Target, the large-ribosomal-subunit protein bL17 from Clostridiales bacterium: MFGKRKLGKTSAQRKAMLRQQVTDFLRDGKLETTYTRAKEVQPIAEKMIGLAKKGGLANYRNALSFITDEDVAKMLFDETSKKYAERNGGYTRVTRIGVRRGDAAEMAVIELV
Starting binder, an antibody Fv with heavy chain HC and light chain LC: VH: QVQLVQSGAEVKKPGSSVKVSCKASGGLISIYGVSWVRQAPGQGLEWMGWIQPMLRDINYAQKFQGRVIITADESSNTAYMELNSLKSEDTAVYYCAKQSTRLLIGGVLIDVQVLDIWGQGTMVTVSS VL: DIVLTQTPLSLPVSLGDQASISCRSSQSLLHSDGNTYLHWYLQKPGQSPKLLIYKVSNRFSGVPDRFSGSGSGTDFTLKISRVEAEDLGVYFCSQIDEDDIITFGAGTKLELK

Predicted starting complex, target first:
């Protein structure tokens, strides 16, 4: 985290961490992190759920281009998508849970609804 | 298979702007990145910048910073590159290319970071 | 930005010759994730570039085994064991750095003597 800015963290490194966080969130259905990180994860996770609702091989390949774990992508397309068959958007919720001691980062939980 | 189809050739006067489109089929530009690369007649390839809409990530080569605007319209699955304040040196073929961070190769997701699918190119001629 | 220097800029050959093309980078291309994102593209006359070799030595789909890539750090080589007419064109090396900046070498034109 962070507390501090580092000139050593590259764009590629930050994107790799985000890709893994989205994959972990979709696997577990819940992620506790900073509010800023939760708001980065949320639109991507909802995009992935949208792909899974549409289904088909093309949408599955698009999801695999981002999701790091094929088992998670398969679960998303075979199981998770059915949960939201009648819902258009709003598949996730971010709830603020206070500040973290030390660096005072605002913390949040993102969860599947 | 992903295909990228670009808008047609353009003839422009110095000082004007050009906006080239790149329509994707067989894949979603919101998910993968789109790079823009130009090639002046008889010259090499020059990367201009890229966009990945899902990550809200736009990156420009330093040479074009301030003159290039790269955008995407997810509803039409189309990326755009706009180059302003055109000069005769901007005469080139402009390519869009799918930027793939990972590919599924032999059943394994591999980090590749390549330009694996290219559009047909758009000739932009800047002359007075 | 990382500069890629290709040599030679022009490589006249007879069909059946071996060909060797060098790409040298201004700094190490070893990425923090342990990969080396040095790629080779072939642009045949009147065509868009096509991916030939990815990550130094891996042939892309449909690329004949007469093409091989090698190298590490700052020095990379593309070899063609027996040049065929369909191999003529301009070869470009490329790299992507930790901040997602792409650069290309100036190109090597493979042409008949």
């Amino acid at each position: 985290m962070f507390g501090k800015r580092k000139l050593g963290k590259t764009s590629a490194q930050r994107k790799a961490m985000l890709r893994q966080q989205v994959t972990d969130f979709l696997r577990d259905g819940k992620l506790e992190t900073t509010y800023t990180r939760a708001k980065e994860v949320q639109p991507i996770a909802e995009k992935m759920i949208g792909l899974a609702k549409k289904g088909g091989l093309a949408n599955y390949r698009n999801a695999l281009s981002f999701i790091t774990d094929e088992d998670v992508a398969k679960m998303l397309f075979d199981e998770t998508s059915k949960k939201y068959a009648e819902r258009n958007g709003g598949y996730t919720r971010v709830t603020r849970i206070g500040v973290r001691r030390g660096d005072a980062a605002e913390m949040a939980v993102i969860e599947l609804v | 298979q992903v295909q990228l189809v670009q808008s047609g050739a353009e003839v422009k006067k110095p000082g004007s702007s050009v906006k080239v489109s790149c329509k994707a089929s067989g894949g979603l530009i919101s998910i993968y990145g789109v790079s823009w690369v130009r090639q002046a007649p008889g010259q090499g390839l020059e990367w201009m910048g890229w966009i990945q809409p899902m990550l809200r990530d736009i990156n420009y080569a330093q040479k074009f910073q301030g003159r290039v605007i790269i955008t995407a319209d997810e509803s039409s699955n189309t990326a755009y590159m706009e180059l302003n304040s055109l000069k005769s040196e901007d005469t080139a073929v402009y390519y869009c290319a799918k930027q793939s961070t990972r590919l599924l190769i032999g059943g394994v997701l591999i980090d590749v970071q390549v330009l694996d699918i290219w559009g047909q190119g758009t000739m932009v001629t800047v002359s007075s | 930005d990382i500069v890629l220097t290709q040599t030679p800029l022009s490589l006249p050959v007879s069909l059946g010759d071996q060909a060797s093309i060098s790409c040298r980078s201004s700094q190490s291309l070893l990425h923090s994730d342990g990969n080396t994102y040095l790629h080779w593209y072939l642009q045949k006359p009147g065509q868009s570039p096509k991916l030939l070799i990815y990550k130094v030595s891996n042939r892309f789909s449909g690329v004949p085994d007469r093409f091989s890539g090698s190298g590490s750090g700052t020095d990379f080589t593309l070899k063609i064991s027996r040049v065929e007419a369909e191999d003529l064109g301009v070869y470009f090396c490329s790299q992507i750095d930790e901040d997602d900046i792409i650069t290309f070498g100036a190109g090597t034109k493979l042409e008949l003597k």

Residues are numbered sequentially along each chain. No binding was measured here: the structures and the outcomes alike come from a structure prediction model.

The site is mostly helical. One target helix offers S11 to R19, another P43 to L51, and a third N59 to F66, with T10, I67 and T68 in loops. Greasy side chains such as I44, L64 and F66 sit among basic ones such as K15, K47 and R61. In the starting model, HC M54 and L55 cover the greasy part around F66, HC D57 and LC D100 pair with K15, HC E74 pairs with K47, and LC E98 and D99 hold the T10 to A12 stretch. Each candidate below changes the working design, meaning the best one so far.

Q: How does the HC S30Y candidate fare against the target, compared with the working design?
A: About equally, by prediction, so the working design stays. S30 only grazes the target's K47, while Y30 rests against it. HC I31 gives up its own contact with K47, so one contact may simply replace another.

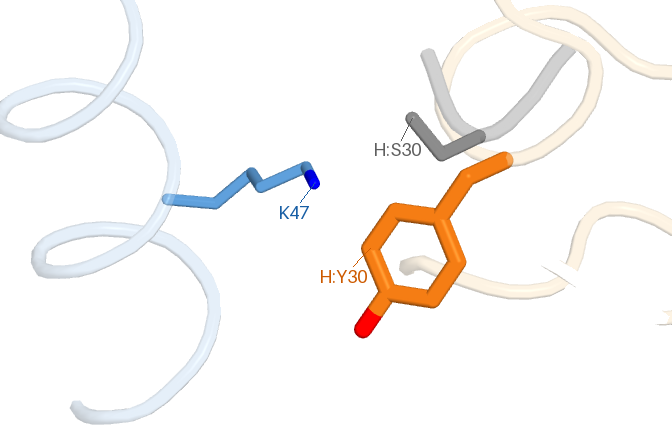
Close-up of HC S30Y, with the old side chain gray, the new one orange and the target's K47 blue. Each close-up shows one of several predicted models, with close polar atoms joined by dashes; the text goes by what most predictions agree on, which may be fewer bonds.

Q: Would HC L104F be considered an affinity-maturing change?
A: Yes, it is predicted to improve affinity, and it is carried forward. L104 only brushes the target's L64; F104 lies against both R61 and L64. A larger aromatic side chain probably covers more of this patch, which seems to outweigh a lost H-bond between LC E98 and T10.

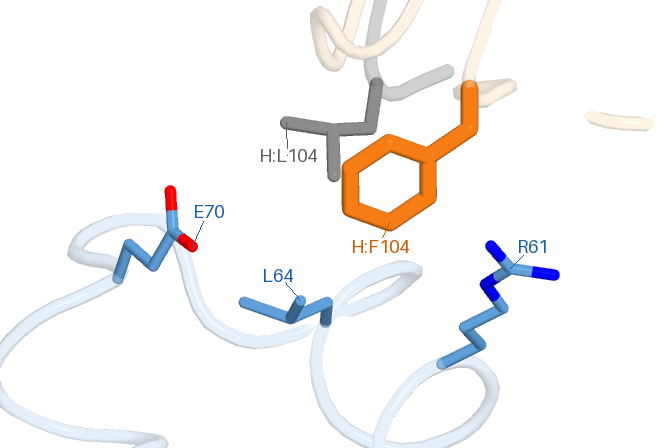
Close-up of HC L104F near the target's R61, L64 and E70.

Q: Any binding benefit from HC R56F + HC I58V + HC R102P + LC D99G?
A: None; the set is a large predicted liability and is dropped. F56 gains contact with the target's E40 and P43, and position 58 has no steady contact either way. R102, however, had an H-bond to the backbone of I67 and contact with S65, and P102 keeps only a light touch. LC D99 had a salt bridge with R5 and an H-bond to the backbone of S11, and G99 has neither. Losing two polar side chains likely hurts, but the binder also shifts and the four changes can't be separated.

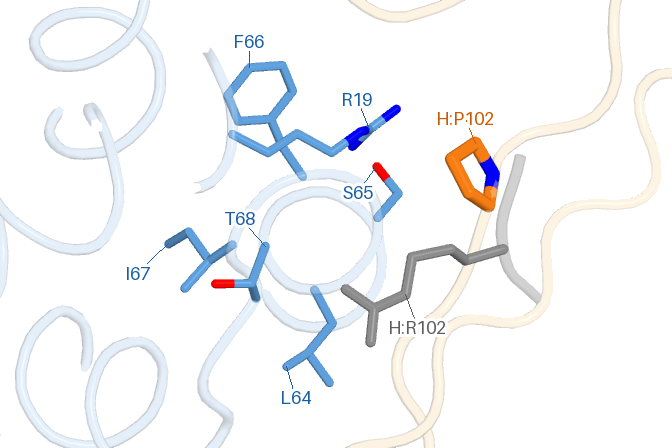
Close-up of HC R102P near the target's R19, L64, S65, F66, I67 and T68.

Q: Does the HC M54I + HC L55F + LC H31R candidate bind the target less well than the working design?
A: No, it is predicted to bind better, and all three changes are carried forward. I54 keeps the target's I44 and F66 but gives up K47 and M48. F55 keeps K15 and F66 and adds L18, as a bulkier aromatic might on a greasy surface. LC position 31 only grazes A12 before and after. The gain belongs to the set, not to any one change.

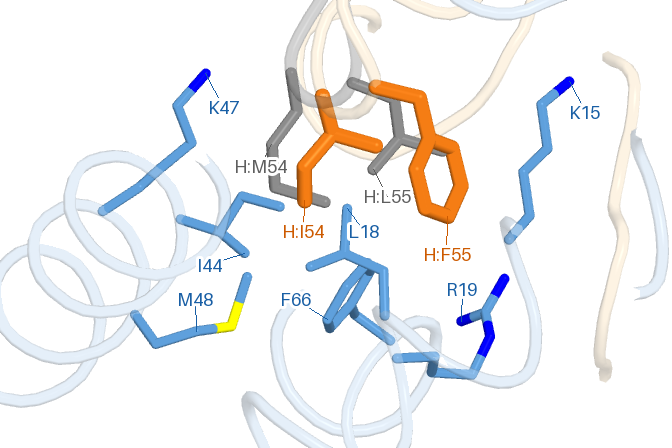
Close-up of HC L55F and HC M54I near the target's K15, L18, R19, I44, K47, M48 and F66.

Q: How does HC S30Q + HC Y32L + HC F55E + LC E98Q compare with the working design?
A: It fares far worse by prediction, and the working design stays. The model no longer places the binder with confidence, so the new contacts can't be read. Before the change, F55 sits against the target's K15, L18 and F66, and LC E98 holds T10, S11 and A12. A charged E55 probably suits L18 and F66 poorly, even with K15 close by, but the blame can't be assigned to one change.

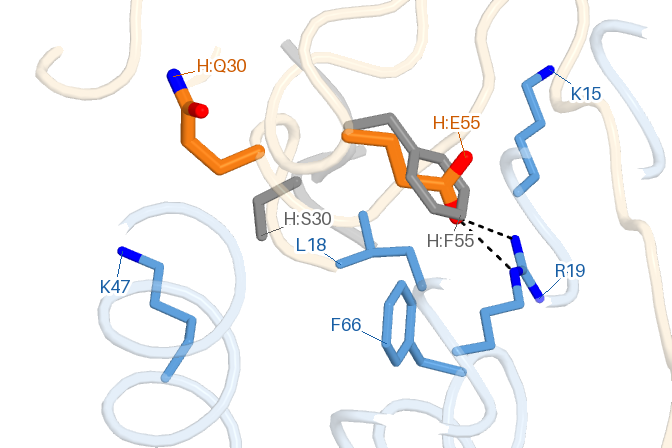
Close-up of HC F55E and HC S30Q near the target's K15, L18, R19, K47 and F66.

Q: Is HC G107D + HC V112A + LC E98D + LC D100E predicted to mature affinity?
A: Yes, and by a large margin, so all four changes are carried forward. G107 barely meets the target's E70, whereas D107 forms a salt bridge with R61. LC E100 keeps the salt bridge with K15 and the H-bond to S11 that D100 had, and adds contact with S11, A12 and K15. LC D98 keeps the backbone H-bonds to T10, S11 and A12 but loses a side-chain one to T10. HC position 112 has no steady contact. The new opposite-charge pair with R61 is a plausible contributor, though the set isn't broken down.

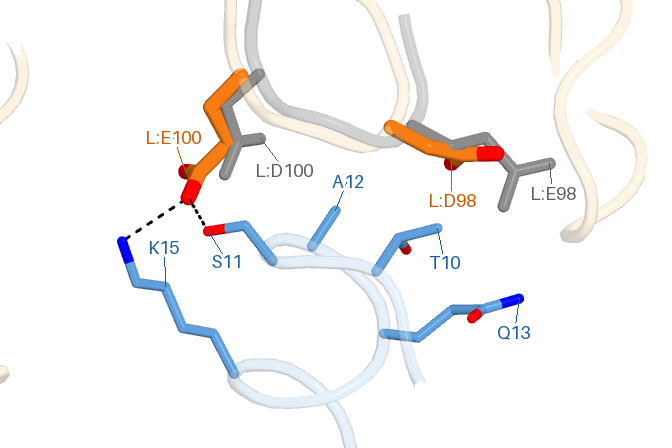
Close-up of LC E98D and LC D100E near the target's T10, S11, A12, Q13 and K15.

Q: Any binding benefit from LC E100I?
A: No predicted benefit and no harm, so E100 stays. I100 loses the salt bridge with the target's K15 and the H-bond to S11, yet still lies against S11 and A12. Its greasy contact there may make up for the lost polar ones.

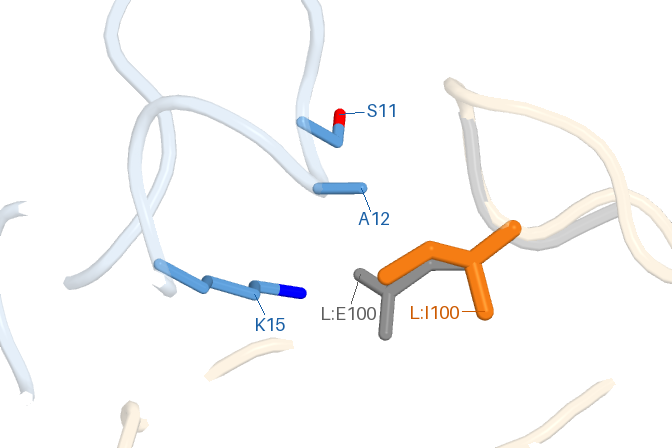
Close-up of LC E100I near the target's S11, A12 and K15.

Q: Does the LC D98E candidate bind less well than the working design?
A: No, just as well by prediction, and D98 stays. E98 keeps the same contact with the target's T10 and the same backbone H-bonds to T10, S11 and A12. Both side chains are acidic and differ little in size, which fits the flat result.

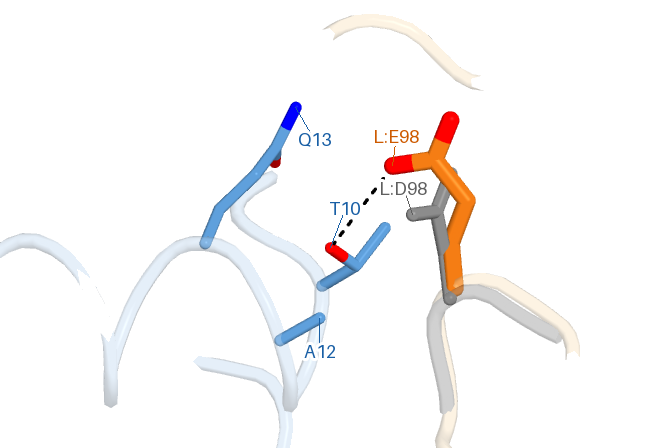
Close-up of LC D98E near the target's T10, A12 and Q13.

Q: How does HC S30K + HC G106E + HC Q113I + LC R31Y fare?
A: Worse, by prediction, and the working design stays. K30 trades contact with the target's K47 for a like charge near K54. E106 loses the backbone H-bond that G106 makes to R61, and I113 loses a faint touch on A12. LC Y31 does settle against A12. Adding a positive charge beside lysines is a likely cost, but one of several.

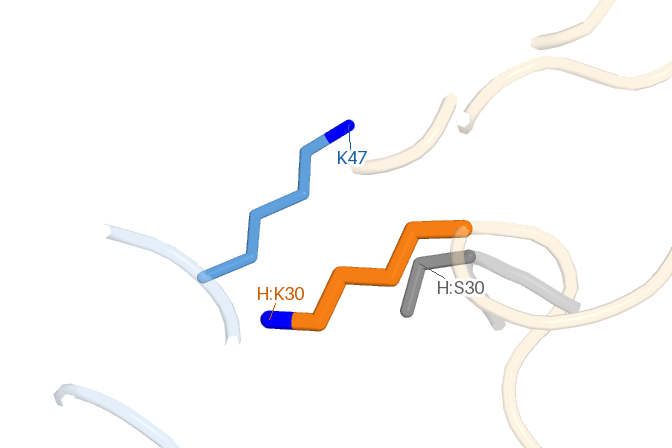
Close-up of HC S30K near the target's K47.

Q: Would HC S30R + HC I31T + HC I54Y + HC D107E be considered affinity-maturing?
A: No, it is predicted to erode affinity badly, and none of it is kept. R30 still reaches the target's K47 but puts like charge near K47 and K54. T31 only skims L51 and N62, where I31 sits firmly, and loses K47. Y54 swaps I44 for M48, and E107 loses the salt bridge with R61. Smaller, more polar T31 probably covers the greasy surface less well, though the four changes come together.

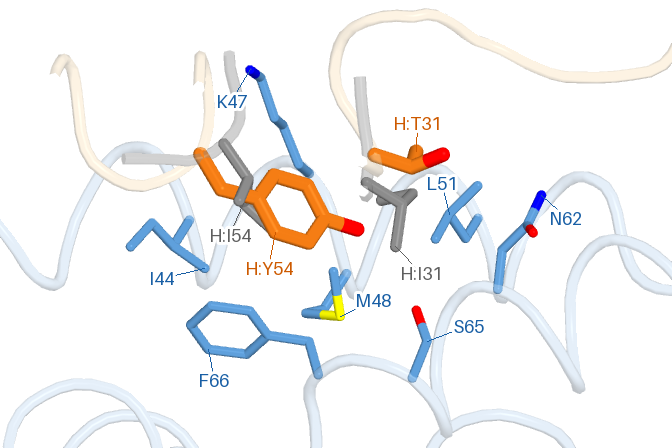
Close-up of HC I54Y and HC I31T near the target's I44, K47, M48, L51, N62, S65 and F66.

Q: Any binding benefit from HC L109I + HC Q113W + LC D98L?
A: None; it is a predicted liability, and the working design stays. I109 still meets the target's L64, W113 gains A12, and LC L98 keeps the contacts of D98, which run through its backbone. The losses lie elsewhere: HC R102 leaves S65, LC S32 drops its H-bond to Q13, and LC E100 leaves A12. The contacts at the changed positions don't explain the result.

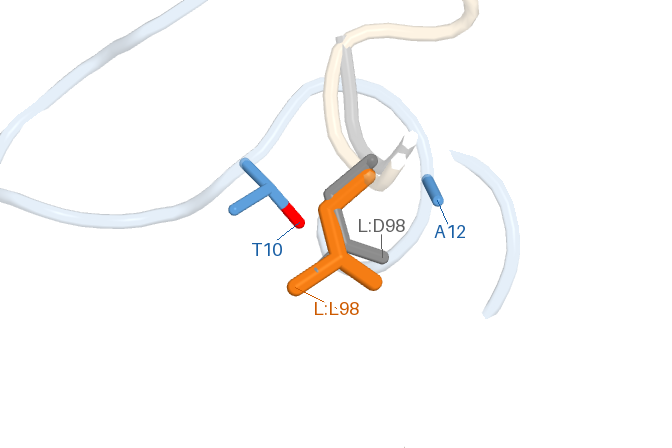
Close-up of LC D98L near the target's T10 and A12.

Q: Does HC Y32N + HC I54F + HC R56S + HC R102D bind less well than the working design?
A: Yes, far less well by prediction, and it is dropped. F54 keeps the contacts of I54 and adds the target's M48, and N32 only grazes S65. S56 loses P43. D102 gains a salt bridge with R19 but gives up the H-bonds R102 makes to the backbone of L64 and I67. HC S30 and I31 also leave K47. The shorter D102 and S56 may reach less of the surface, but no single change can be singled out.

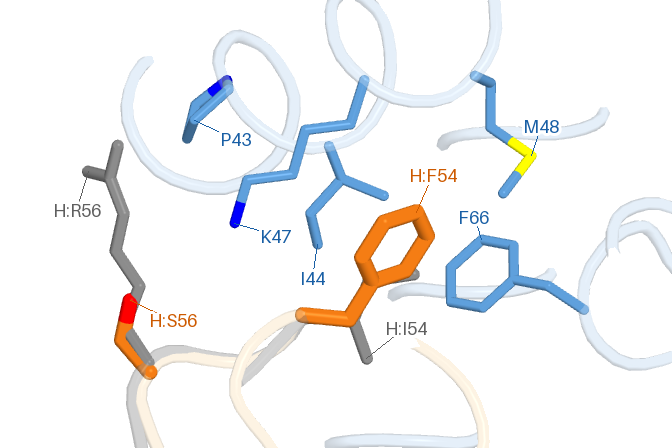
Close-up of HC I54F and HC R56S near the target's P43, I44, K47, M48 and F66.

Q: How does HC Q52E + HC L109P + LC D98E compare with the working design?
A: It fares worse by prediction, so nothing is carried forward. E52 turns an H-bond with the target's K15 into a salt bridge, while P109 retains only a slight touch on L64. LC D98E was neutral alone, so suspicion falls on the heavy-chain changes. The smaller P109 likely covers L64 less well.

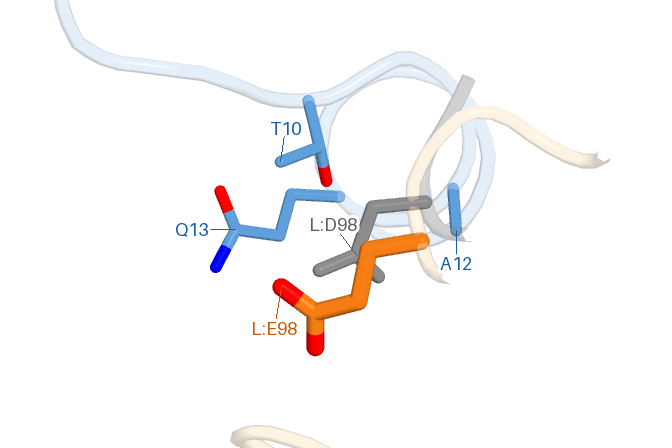
Close-up of LC D98E near the target's T10, A12 and Q13.

Q: Is HC S30A + HC F104V + HC L109Q + LC D99Y an affinity-maturing set?
A: No, it is predicted to erode affinity, and the working design stays. V104 keeps the target's L64 and gains S65 but loses R61. Q109 adds H-bonds to the backbone of L64 and I67, LC Y99 gains T10, and A30 nearly loses K47. HC D107 also swaps its salt bridge with R61 for a like charge near E70, a likely cost, though its cause within the set is unclear.

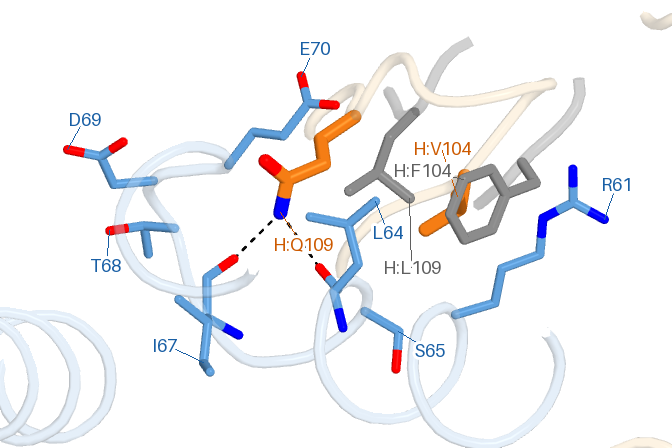
Close-up of HC L109Q and HC F104V near the target's R61, L64, S65, I67, T68, D69 and E70.

Q: Any binding benefit from HC R56K + LC D98E + LC D99E + LC E100Y?
A: No predicted benefit and no harm, so the working design stays. K56 only skims the target's P43. LC E98 and E99 hold T10 and S11 much as before, and E99 adds contacts. Y100 loses K15 and S11 but stays against A12. Gains at 99 may offset losses at 100.

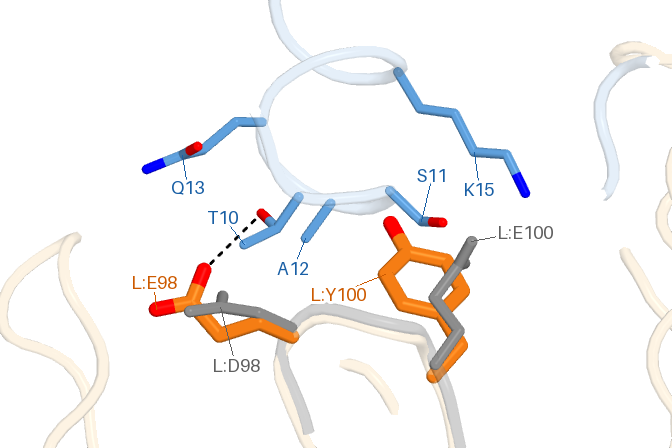
Close-up of LC D98E and LC E100Y near the target's T10, S11, A12, Q13 and K15.

The best design overall is therefore the one that took up HC G107D + HC V112A + LC E98D + LC D100E, on top of HC L104F and HC M54I + HC L55F + LC H31R. It is predicted to be far better than the start.

Final binder: VH: QVQLVQSGAEVKKPGSSVKVSCKASGGLISIYGVSWVRQAPGQGLEWMGWIQPIFRDINYAQKFQGRVIITADESSNTAYMELNSLKSEDTAVYYCAKQSTRLFIGDVLIDAQVLDIWGQGTMVTVSS VL: DIVLTQTPLSLPVSLGDQASISCRSSQSLLRSDGNTYLHWYLQKPGQSPKLLIYKVSNRFSGVPDRFSGSGSGTDFTLKISRVEAEDLGVYFCSQIDDDEIITFGAGTKLELK

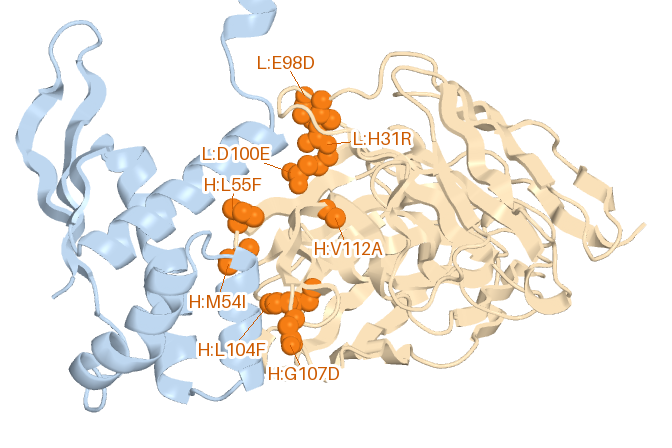
The whole final complex, with the target pale blue, the binder pale orange and the side chains that differ from the start shown as orange spheres.

What does this target want from a binder? The predictions favor greasy and aromatic side chains over its greasy patches, with acidic ones facing its lysines and arginines. The clearest single lesson is HC 104, where F over the target's R61 and L64 beats L. HC I54 and F55 suit I44, L18 and F66, but they arrived together, and E55 appears only in a failing set. HC I31 and L109 are best left greasy, since every set that replaces them does worse, always alongside other changes. HC D107 facing R61 looks valuable, on the evidence of sets alone. HC R102 is worth keeping for its H-bonds to the target's backbone, despite R19 nearby: both sets that replace it fare far worse. On the light chain, D and E are interchangeable at 98, and 100 tolerates E or I, so its salt bridge with K15 seems dispensable. At 99, an acidic residue is the safer choice. What to avoid, tentatively, is extra positive charge at HC 30, close to K47 and K54.